Researcher: The target is a DUF4440 domain-containing protein, with this sequence: MNSQDAEIVDEITRNYREQCDAVVGADVDALRGLLAENFTLTHMTGYLQPNAEWLDDIASGQMTYHSIRNVDISTDVRGDDVTLTARSHTHATIWGATGTWPLQLHITYAHTPTGWVAARIVASTW

The starting design is a 66-residue minibinder: QFKVKNENGESGARIKPNPDDPKTLRVYLFYIDKNGIPRAGSAIVSKDATREEITDAVVEYIKRQQ

In silico complex, binder last:
Amino acid sequence: MNSQDAEIVDEITRNYREQCDAVVGADVDALRGLLAENFTLTHMTGYLQPNAEWLDDIASGQMTYHSIRNVDISTDVRGDDVTLTARSHTHATIWGATGTWPLQLHITYAHTPTGWVAARIVASTW
Amino acid sequence: QFKVKNENGESGARIKPNPDDPKTLRVYLFYIDKNGIPRAGSAIVSKDATREEITDAVVEYIKRQQ
Repeated sequence: MNSQDAEIVDEITRNYREQCDAVVGADVDALRGLLAENFTLTHMTGYLQPNAEWLDDIASGQMTYHSIRNVDISTDVRGDDVTLTARSHTHATIWGATGTWPLQLHITYAHTPTGWVAARIVASTW
Repeated sequence: QFKVKNENGESGARIKPNPDDPKTLRVYLFYIDKNGIPRAGSAIVSKDATREEITDAVVEYIKRQQ
């Protein structure tokens, strides 16, 4: 892995950890700055949620992230394909249902003039 | 969005038009299974389904997963 790839890995890993902090803190302004404008989140249910709806759910408490314990974080930098996969135990209340999920997130990153931002997250179980 | 109670507890749900079939709705839900394990899924109902029919469909969906 060359030094440019290592810098990208460091940046997207920091973005992911900042996402974790932002969702636990319900800091939608911080979270917005970490996401592409056209960002989507596909939940474990299969529901594809747009950027604004996810932020509104966090702000309103319809999605409350209580804690995130990361078990594994891996990255793949392959030309323009820049991704991060995280496996965690996420304790959350989602649309009124409280549980601790073994949550896997596959995050696709996009490069912008201001840096790397998350363009898409696909959630599954592990 | 609404909540559905079943024999295993309370489940949160979100109901949206089904992008694959305009005559149906998808009910996306997070629920707790009979073993206490948090789960996620979706069920399909008619776009004309009543609240009671949606609740029945969700309860039946959860039973089928167990």

Where does it sit?

Modeller: Against target strands and loops carrying H43 to Y47 and I94 to W101, beside the target's Q62 and the acidic helix residues E53 and D57. Every structure and outcome here is computed, not measured.

Researcher: The first candidate has K to W at position 16. This lysine, in the binder's second strand, rests against target Y47.

Modeller: Predicted affinity falls. Tryptophan still meets Y47, but probably sacrifices a useful positive charge near the target's acids.

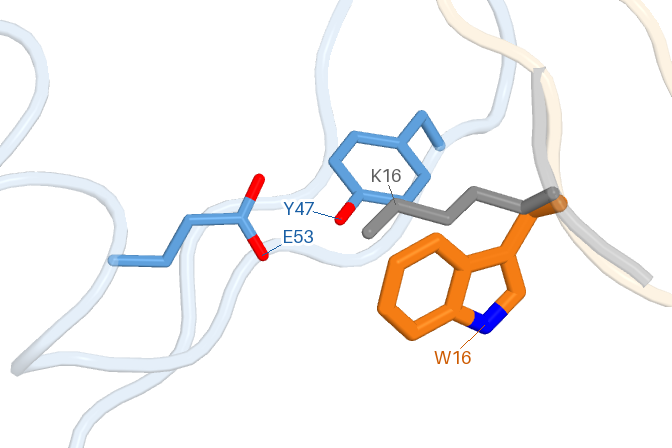
K to W at position 16 near target Y47 and E53, with the old side chain gray, the new one orange and target residues blue. Dashes in these pictures mark polar contacts in a single prediction; the description keeps to bonds found in a majority of the models.

Researcher: What about A to F at position 13 with R to Q at position 14? A13 grazes target W95, while R14 lies against it, salt-bridges E53 and D57, and hydrogen-bonds to Q62.

Modeller: The pair is computed to be unfavorable. F13 adds little, and Q14 retains only W95. The lost polar contacts likely outweigh new ones from binder K16 to target E53 and binder Y28 to target W95.

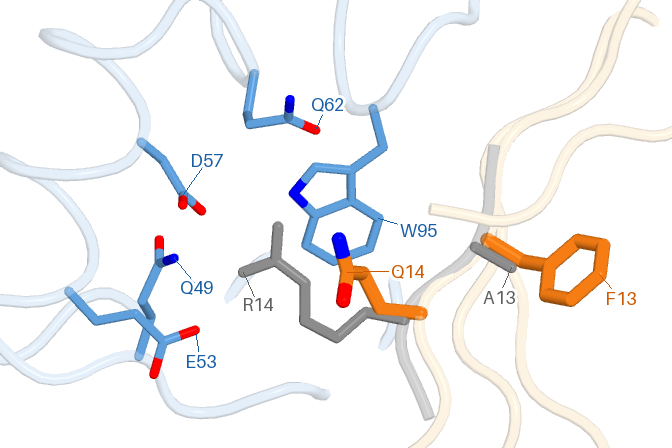
A to F at position 13 and R to Q at position 14, with target E53, D57 and W95.

Researcher: And A to E at position 13, beside target W95, with A to P at position 40, which contacts target M44 and T45?

Modeller: Binding is far less likely, by the model, and no reliable placement emerges. Proline may distort the binder's fourth strand, though the glutamate could also matter.

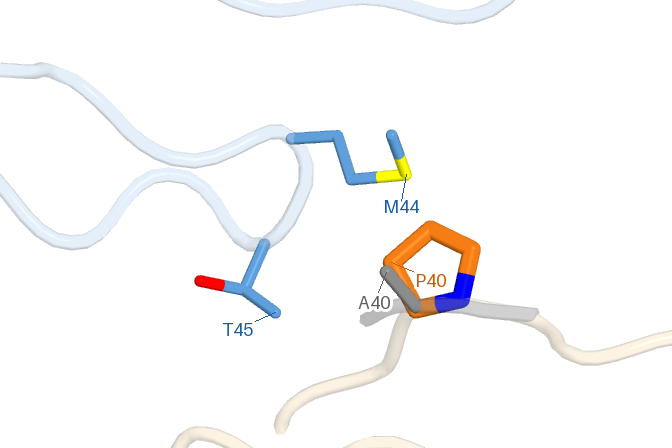
A to P at position 40, with target M44 and T45.

Researcher: Take G to K at position 12 and F to Y at position 30. G12 skims target W95 and A97; F30, in the third strand, nestles among target H43, T45, I94, W95 and W101.

Modeller: Predicted affinity rises sharply, making this the running best. K12 forms a backbone-to-backbone hydrogen bond with target W95. Y30 keeps the ring contacts, adds target M44, and hydrogen-bonds to H43 and the M44 backbone. Either replacement, or both, may anchor the binder more precisely.

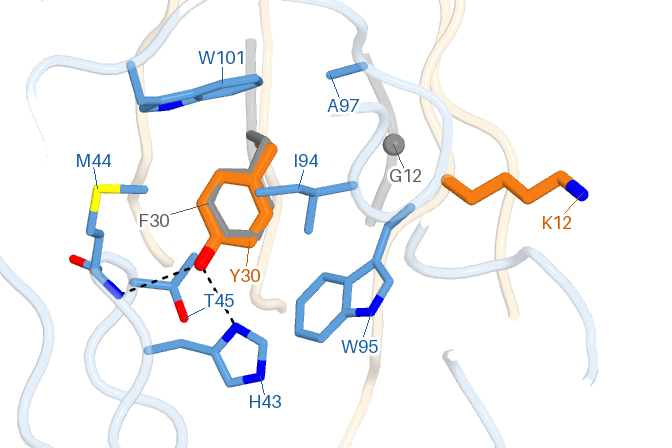
G to K at position 12 and F to Y at position 30, with target H43, M44 and W95.

Researcher: From there, Q to H at position 1 and G to H at position 41? The loop residue Q1 hydrogen-bonds to target Q62, and G41 brushes target T45.

Modeller: That is expected to be a much weaker binder. Both histidines hardly reach those partners. The lost hydrogen bond or extra bulk at position 41 may be responsible.

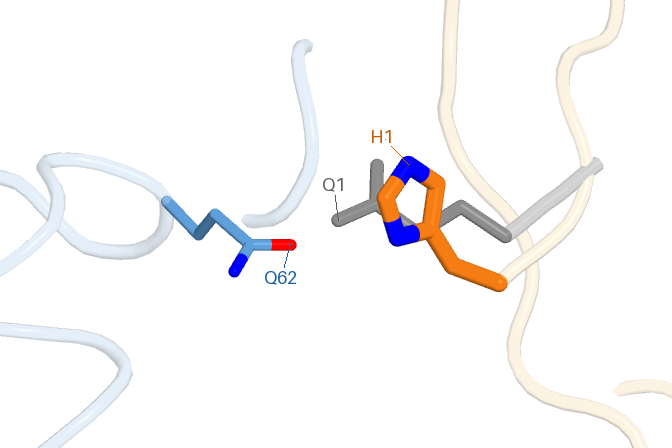
Q to H at position 1, with target Q62.

Researcher: How about E to T at position 10, which grazes target G96, with Y to P at position 30, whose tyrosine hydrogen-bonds to target H43 and M44?

Modeller: The predicted effect is strongly negative. The binder sits differently, with P30 against target D27 and T10 lacking any stable contact. Proline removes the aromatic ring and a backbone hydrogen-bond donor, plausibly upsetting both interface and strand.

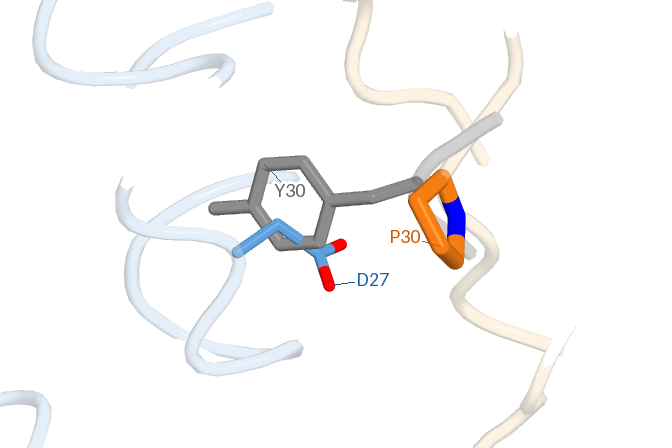
Y to P at position 30 near target D27, with the old binder laid onto the new pose.

Researcher: And P to Y at position 38 alone? This fourth-strand proline lies against target G99 and W101.

Modeller: Predicted affinity drops steeply, and the binder cannot be placed with confidence. The compact proline probably fits where tyrosine cannot.

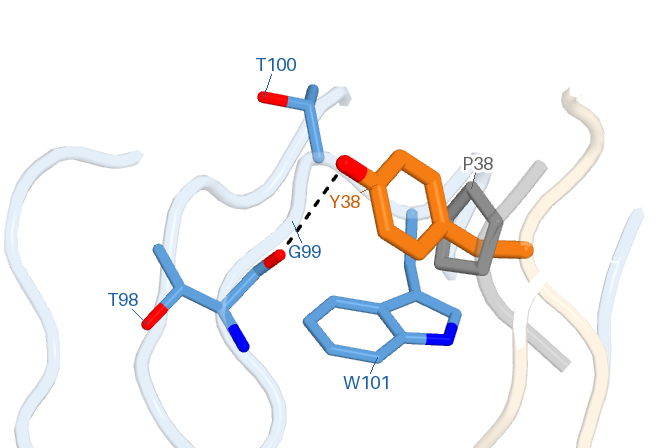
P to Y at position 38, with target G99 and W101.

Researcher: Consider R to K at position 14 with Y to F at position 30. Their polar partners on the target are E53, D57 and Q62 for arginine, and H43 and M44 for tyrosine.

Modeller: This candidate is less likely to bind, by the model. K14 keeps both salt bridges and meets target Y47 and W95, but misses Q62. F30 keeps the packing without the hydrogen bonds. Either loss could contribute.

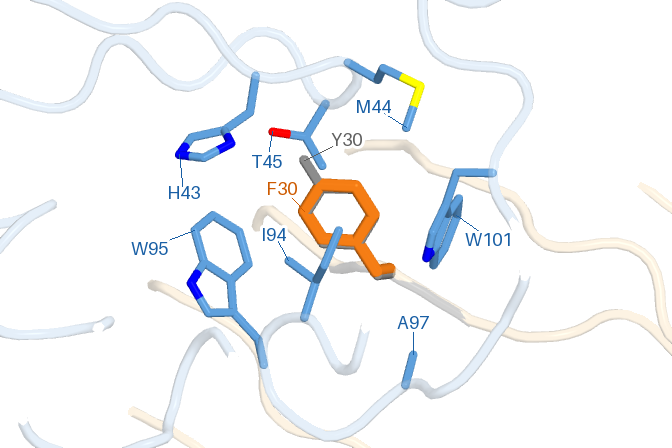
Y to F at position 30, with target H43, M44 and W101.

Researcher: What of S to T at position 11, where serine only brushes target W95?

Modeller: Predicted affinity is about level, so the running best stays. T11 hydrogen-bonds to the W95 backbone while binder Q1 loses its bond to target Q62, perhaps an even trade.

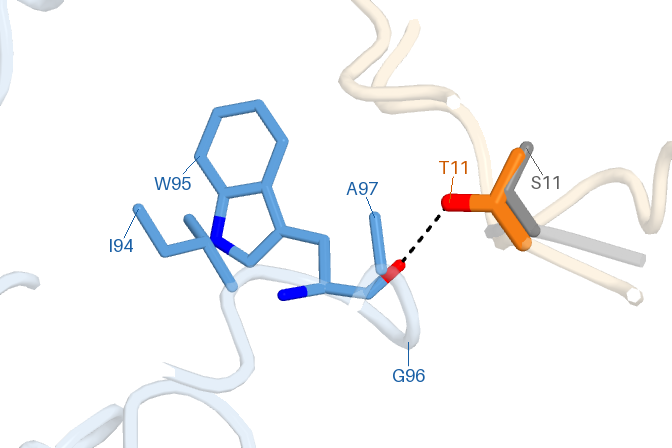
S to T at position 11, with target W95 and G96.

Researcher: Next is R to E at position 14, which bridges target E53 and D57, with Y to L at position 31, which skims target A97.

Modeller: Together they are computed to be highly unfavorable. E14 keeps only target W95, L31 stays peripheral, and binder Y30 loses its bond to target M44. Repulsion between glutamate and the target's acids is a likely cause.

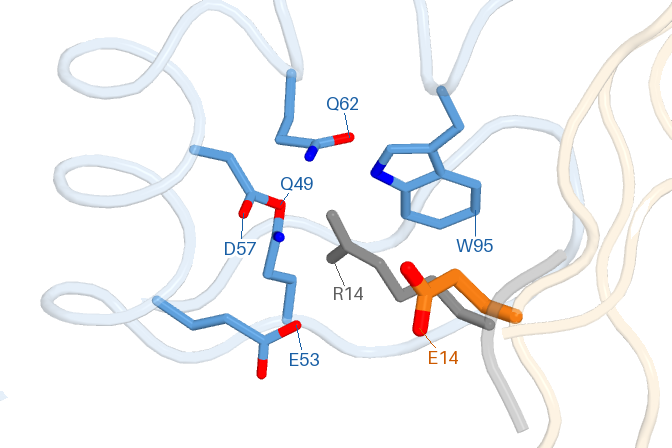
R to E at position 14, with target E53, D57 and W95.

Researcher: And Q to M at position 1 with K to R at position 16? Q1 hydrogen-bonds to target Q62, and K16 leans on target Y47.

Modeller: A stronger binder is expected, and this becomes the running best. M1 lies against target Q62 and W95. R16 adds a hydrogen bond to Y47 and a salt bridge to target E53, perhaps because arginine's broad charged tip can reach both. Binder R14 trades its Q62 bond for packing with Y47 and E53. The credit cannot be divided between the replacements.

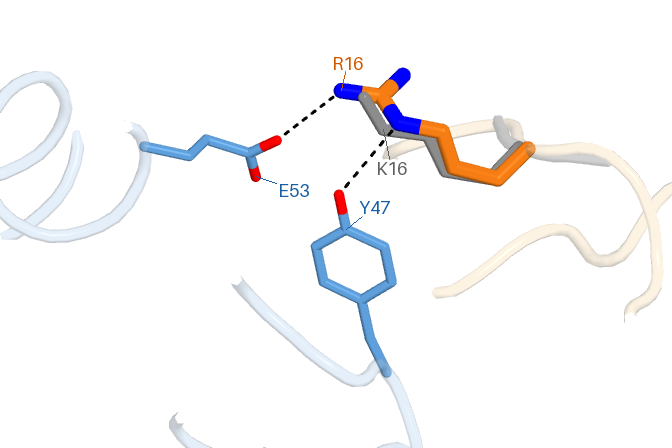
K to R at position 16, with target Y47 and E53.

Researcher: Now Y to F at position 30, whose hydroxyl engages target H43 and M44, plus S to D at position 42, which grazes target T45?

Modeller: Predicted affinity falls a long way. F30 loses both hydrogen bonds and the M44 packing, although binder Y28 gains target W95. D42 scarcely meets T45, so the contacts leave its share unexplained.

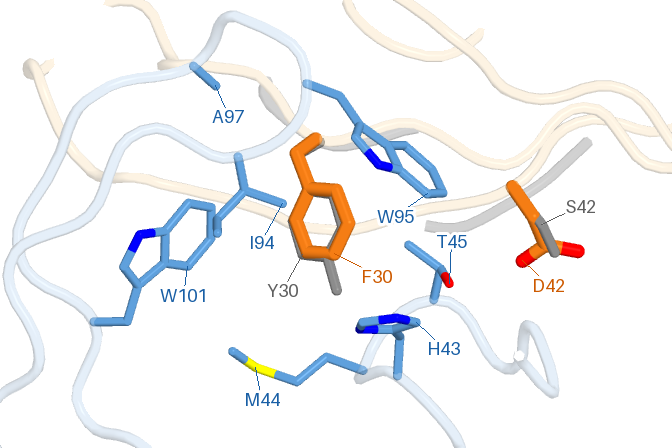
Y to F at position 30 and S to D at position 42, with target H43, M44 and T45.

Researcher: What about N to Y at position 6, a first-strand site with no consistent target contact?

Modeller: The predicted effect is positive, and Y6 joins the running best. It has no consistent target contact either, so the interface offers no explanation.

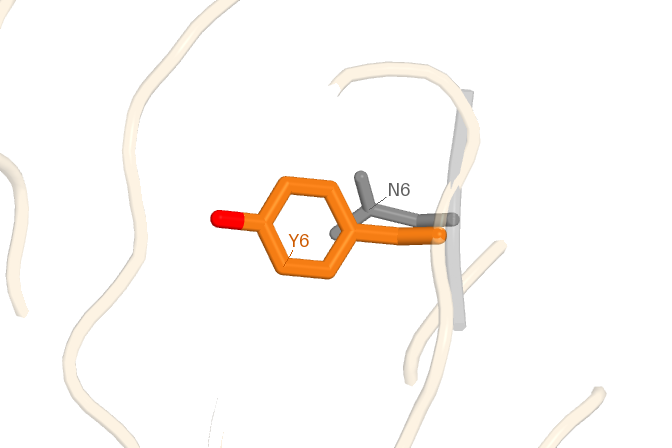
N to Y at position 6, with no target residue close enough to draw.

Researcher: Then L to N at position 29 and R to M at position 39? L29 lightly touches target T45 and W95, as R39 does target W101.

Modeller: By the model, binding becomes less likely. Those light contacts persist, but binder P38 slips off target G99. Asparagine suits strands poorly, so a shift in the sheet is possible.

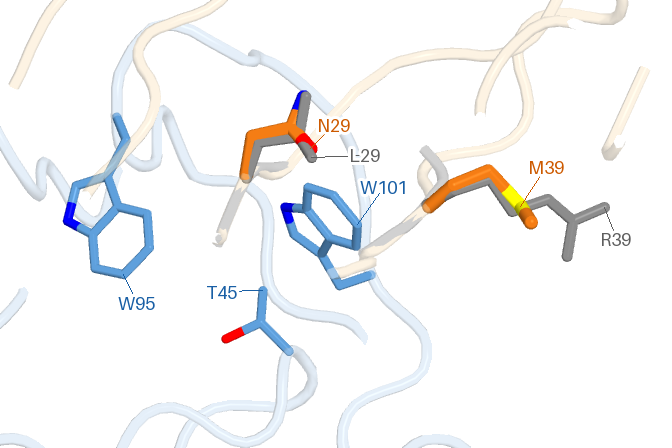
L to N at position 29 and R to M at position 39, with target T45, W95 and W101.

Researcher: What does Y to F at position 30 do alone, given tyrosine's hydrogen bonds to target H43 and M44?

Modeller: It is computed to be unfavorable. Those bonds and the M44 packing disappear, while the other ring contacts remain. Only the hydroxyl differs, suggesting that its bonds matter in their own right.

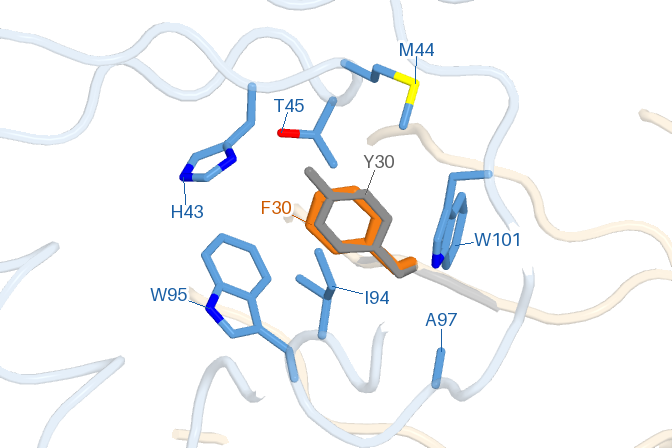
Y to F at position 30, with target H43, M44 and W95.

Researcher: Take M to E at position 1 and Y to E at position 31. M1 rests on target Q62 and W95, while Y31 skims target A97.

Modeller: This is expected to be a far weaker binder. Both glutamates make only glancing contact, and binder K12, R14 and P38 lose packing against target W95, E53 and G99, respectively. Added negative charge may suit this partly acidic site poorly.

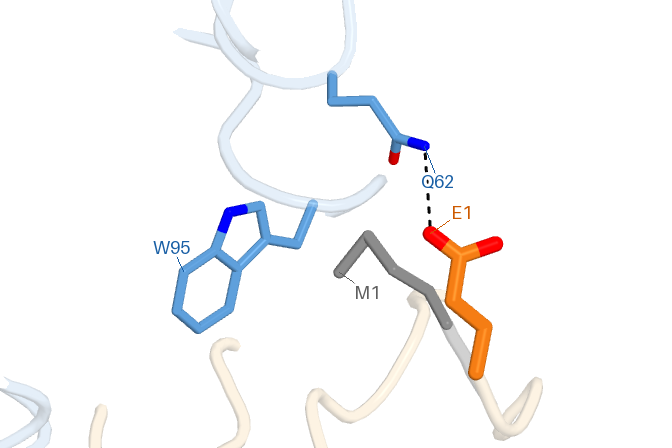
M to E at position 1, with target Q62 and W95.

Researcher: And E to S at position 10 with I to T at position 32, which just brush target G96 and T98, respectively?

Modeller: Predicted affinity is essentially unchanged, and neither is kept. Both contacts remain marginal, which probably explains the tolerance.

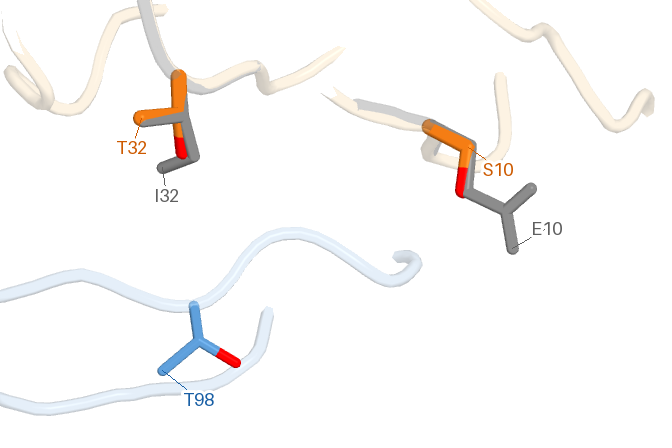
E to S at position 10 and I to T at position 32, with target T98.

Researcher: How about K to A at position 12 with R to S at position 14? K12 packs and pairs backbones with target W95. R14 contacts target Y47 and W95 and bridges E53 and D57.

Modeller: Binding is much less likely, by the model. A12 preserves both W95 interactions, but S14 keeps only W95, and binder Y30 loses its bond to target M44. The missing salt bridges are the likeliest reason.

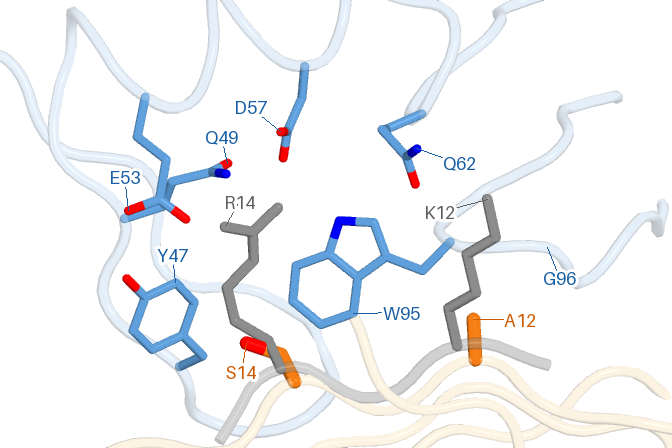
K to A at position 12 and R to S at position 14, with target E53, D57 and W95.

Researcher: Which design is best overall?

Modeller: The binder carrying M1, Y6, K12, R16 and Y30. It has a confidently modelled interface and is expected to bind far more strongly than the start: MFKVKYENGESKARIRPNPDDPKTLRVYLYYIDKNGIPRAGSAIVSKDATREEITDAVVEYIKRQQ

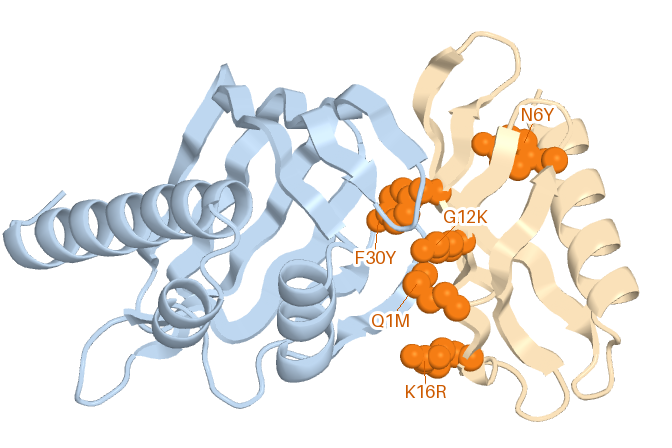
The final complex, with the target pale blue, the binder pale orange and side chains that differ from the start as orange spheres.

Researcher: So what does this target want from a binder?

Modeller: The predictions favor tyrosine at binder position 30, its ring among target I94, W95 and W101 and its hydroxyl bonding to H43 and the M44 backbone. They favor positive side chains at positions 14 and 16, both arginine in the best design, facing the target patch of Y47, E53 and D57.

Around these, compact binder P38 meets target G99 and W101, small binder A40 meets target M44 and T45, and aromatic binder Y28 covers target T45 to Y47. Binder M1 and the backbone at position 12 engage target W95, though neither contribution is isolated. Binder Y6 is favored for unclear reasons.

The predictions argue against removing the hydroxyl at position 30 or placing bulky aromatics at 16 or 38. Paired replacements also caution against neutral or acidic residues at 14, glutamates at 1 and 31, and proline at 30 or 40.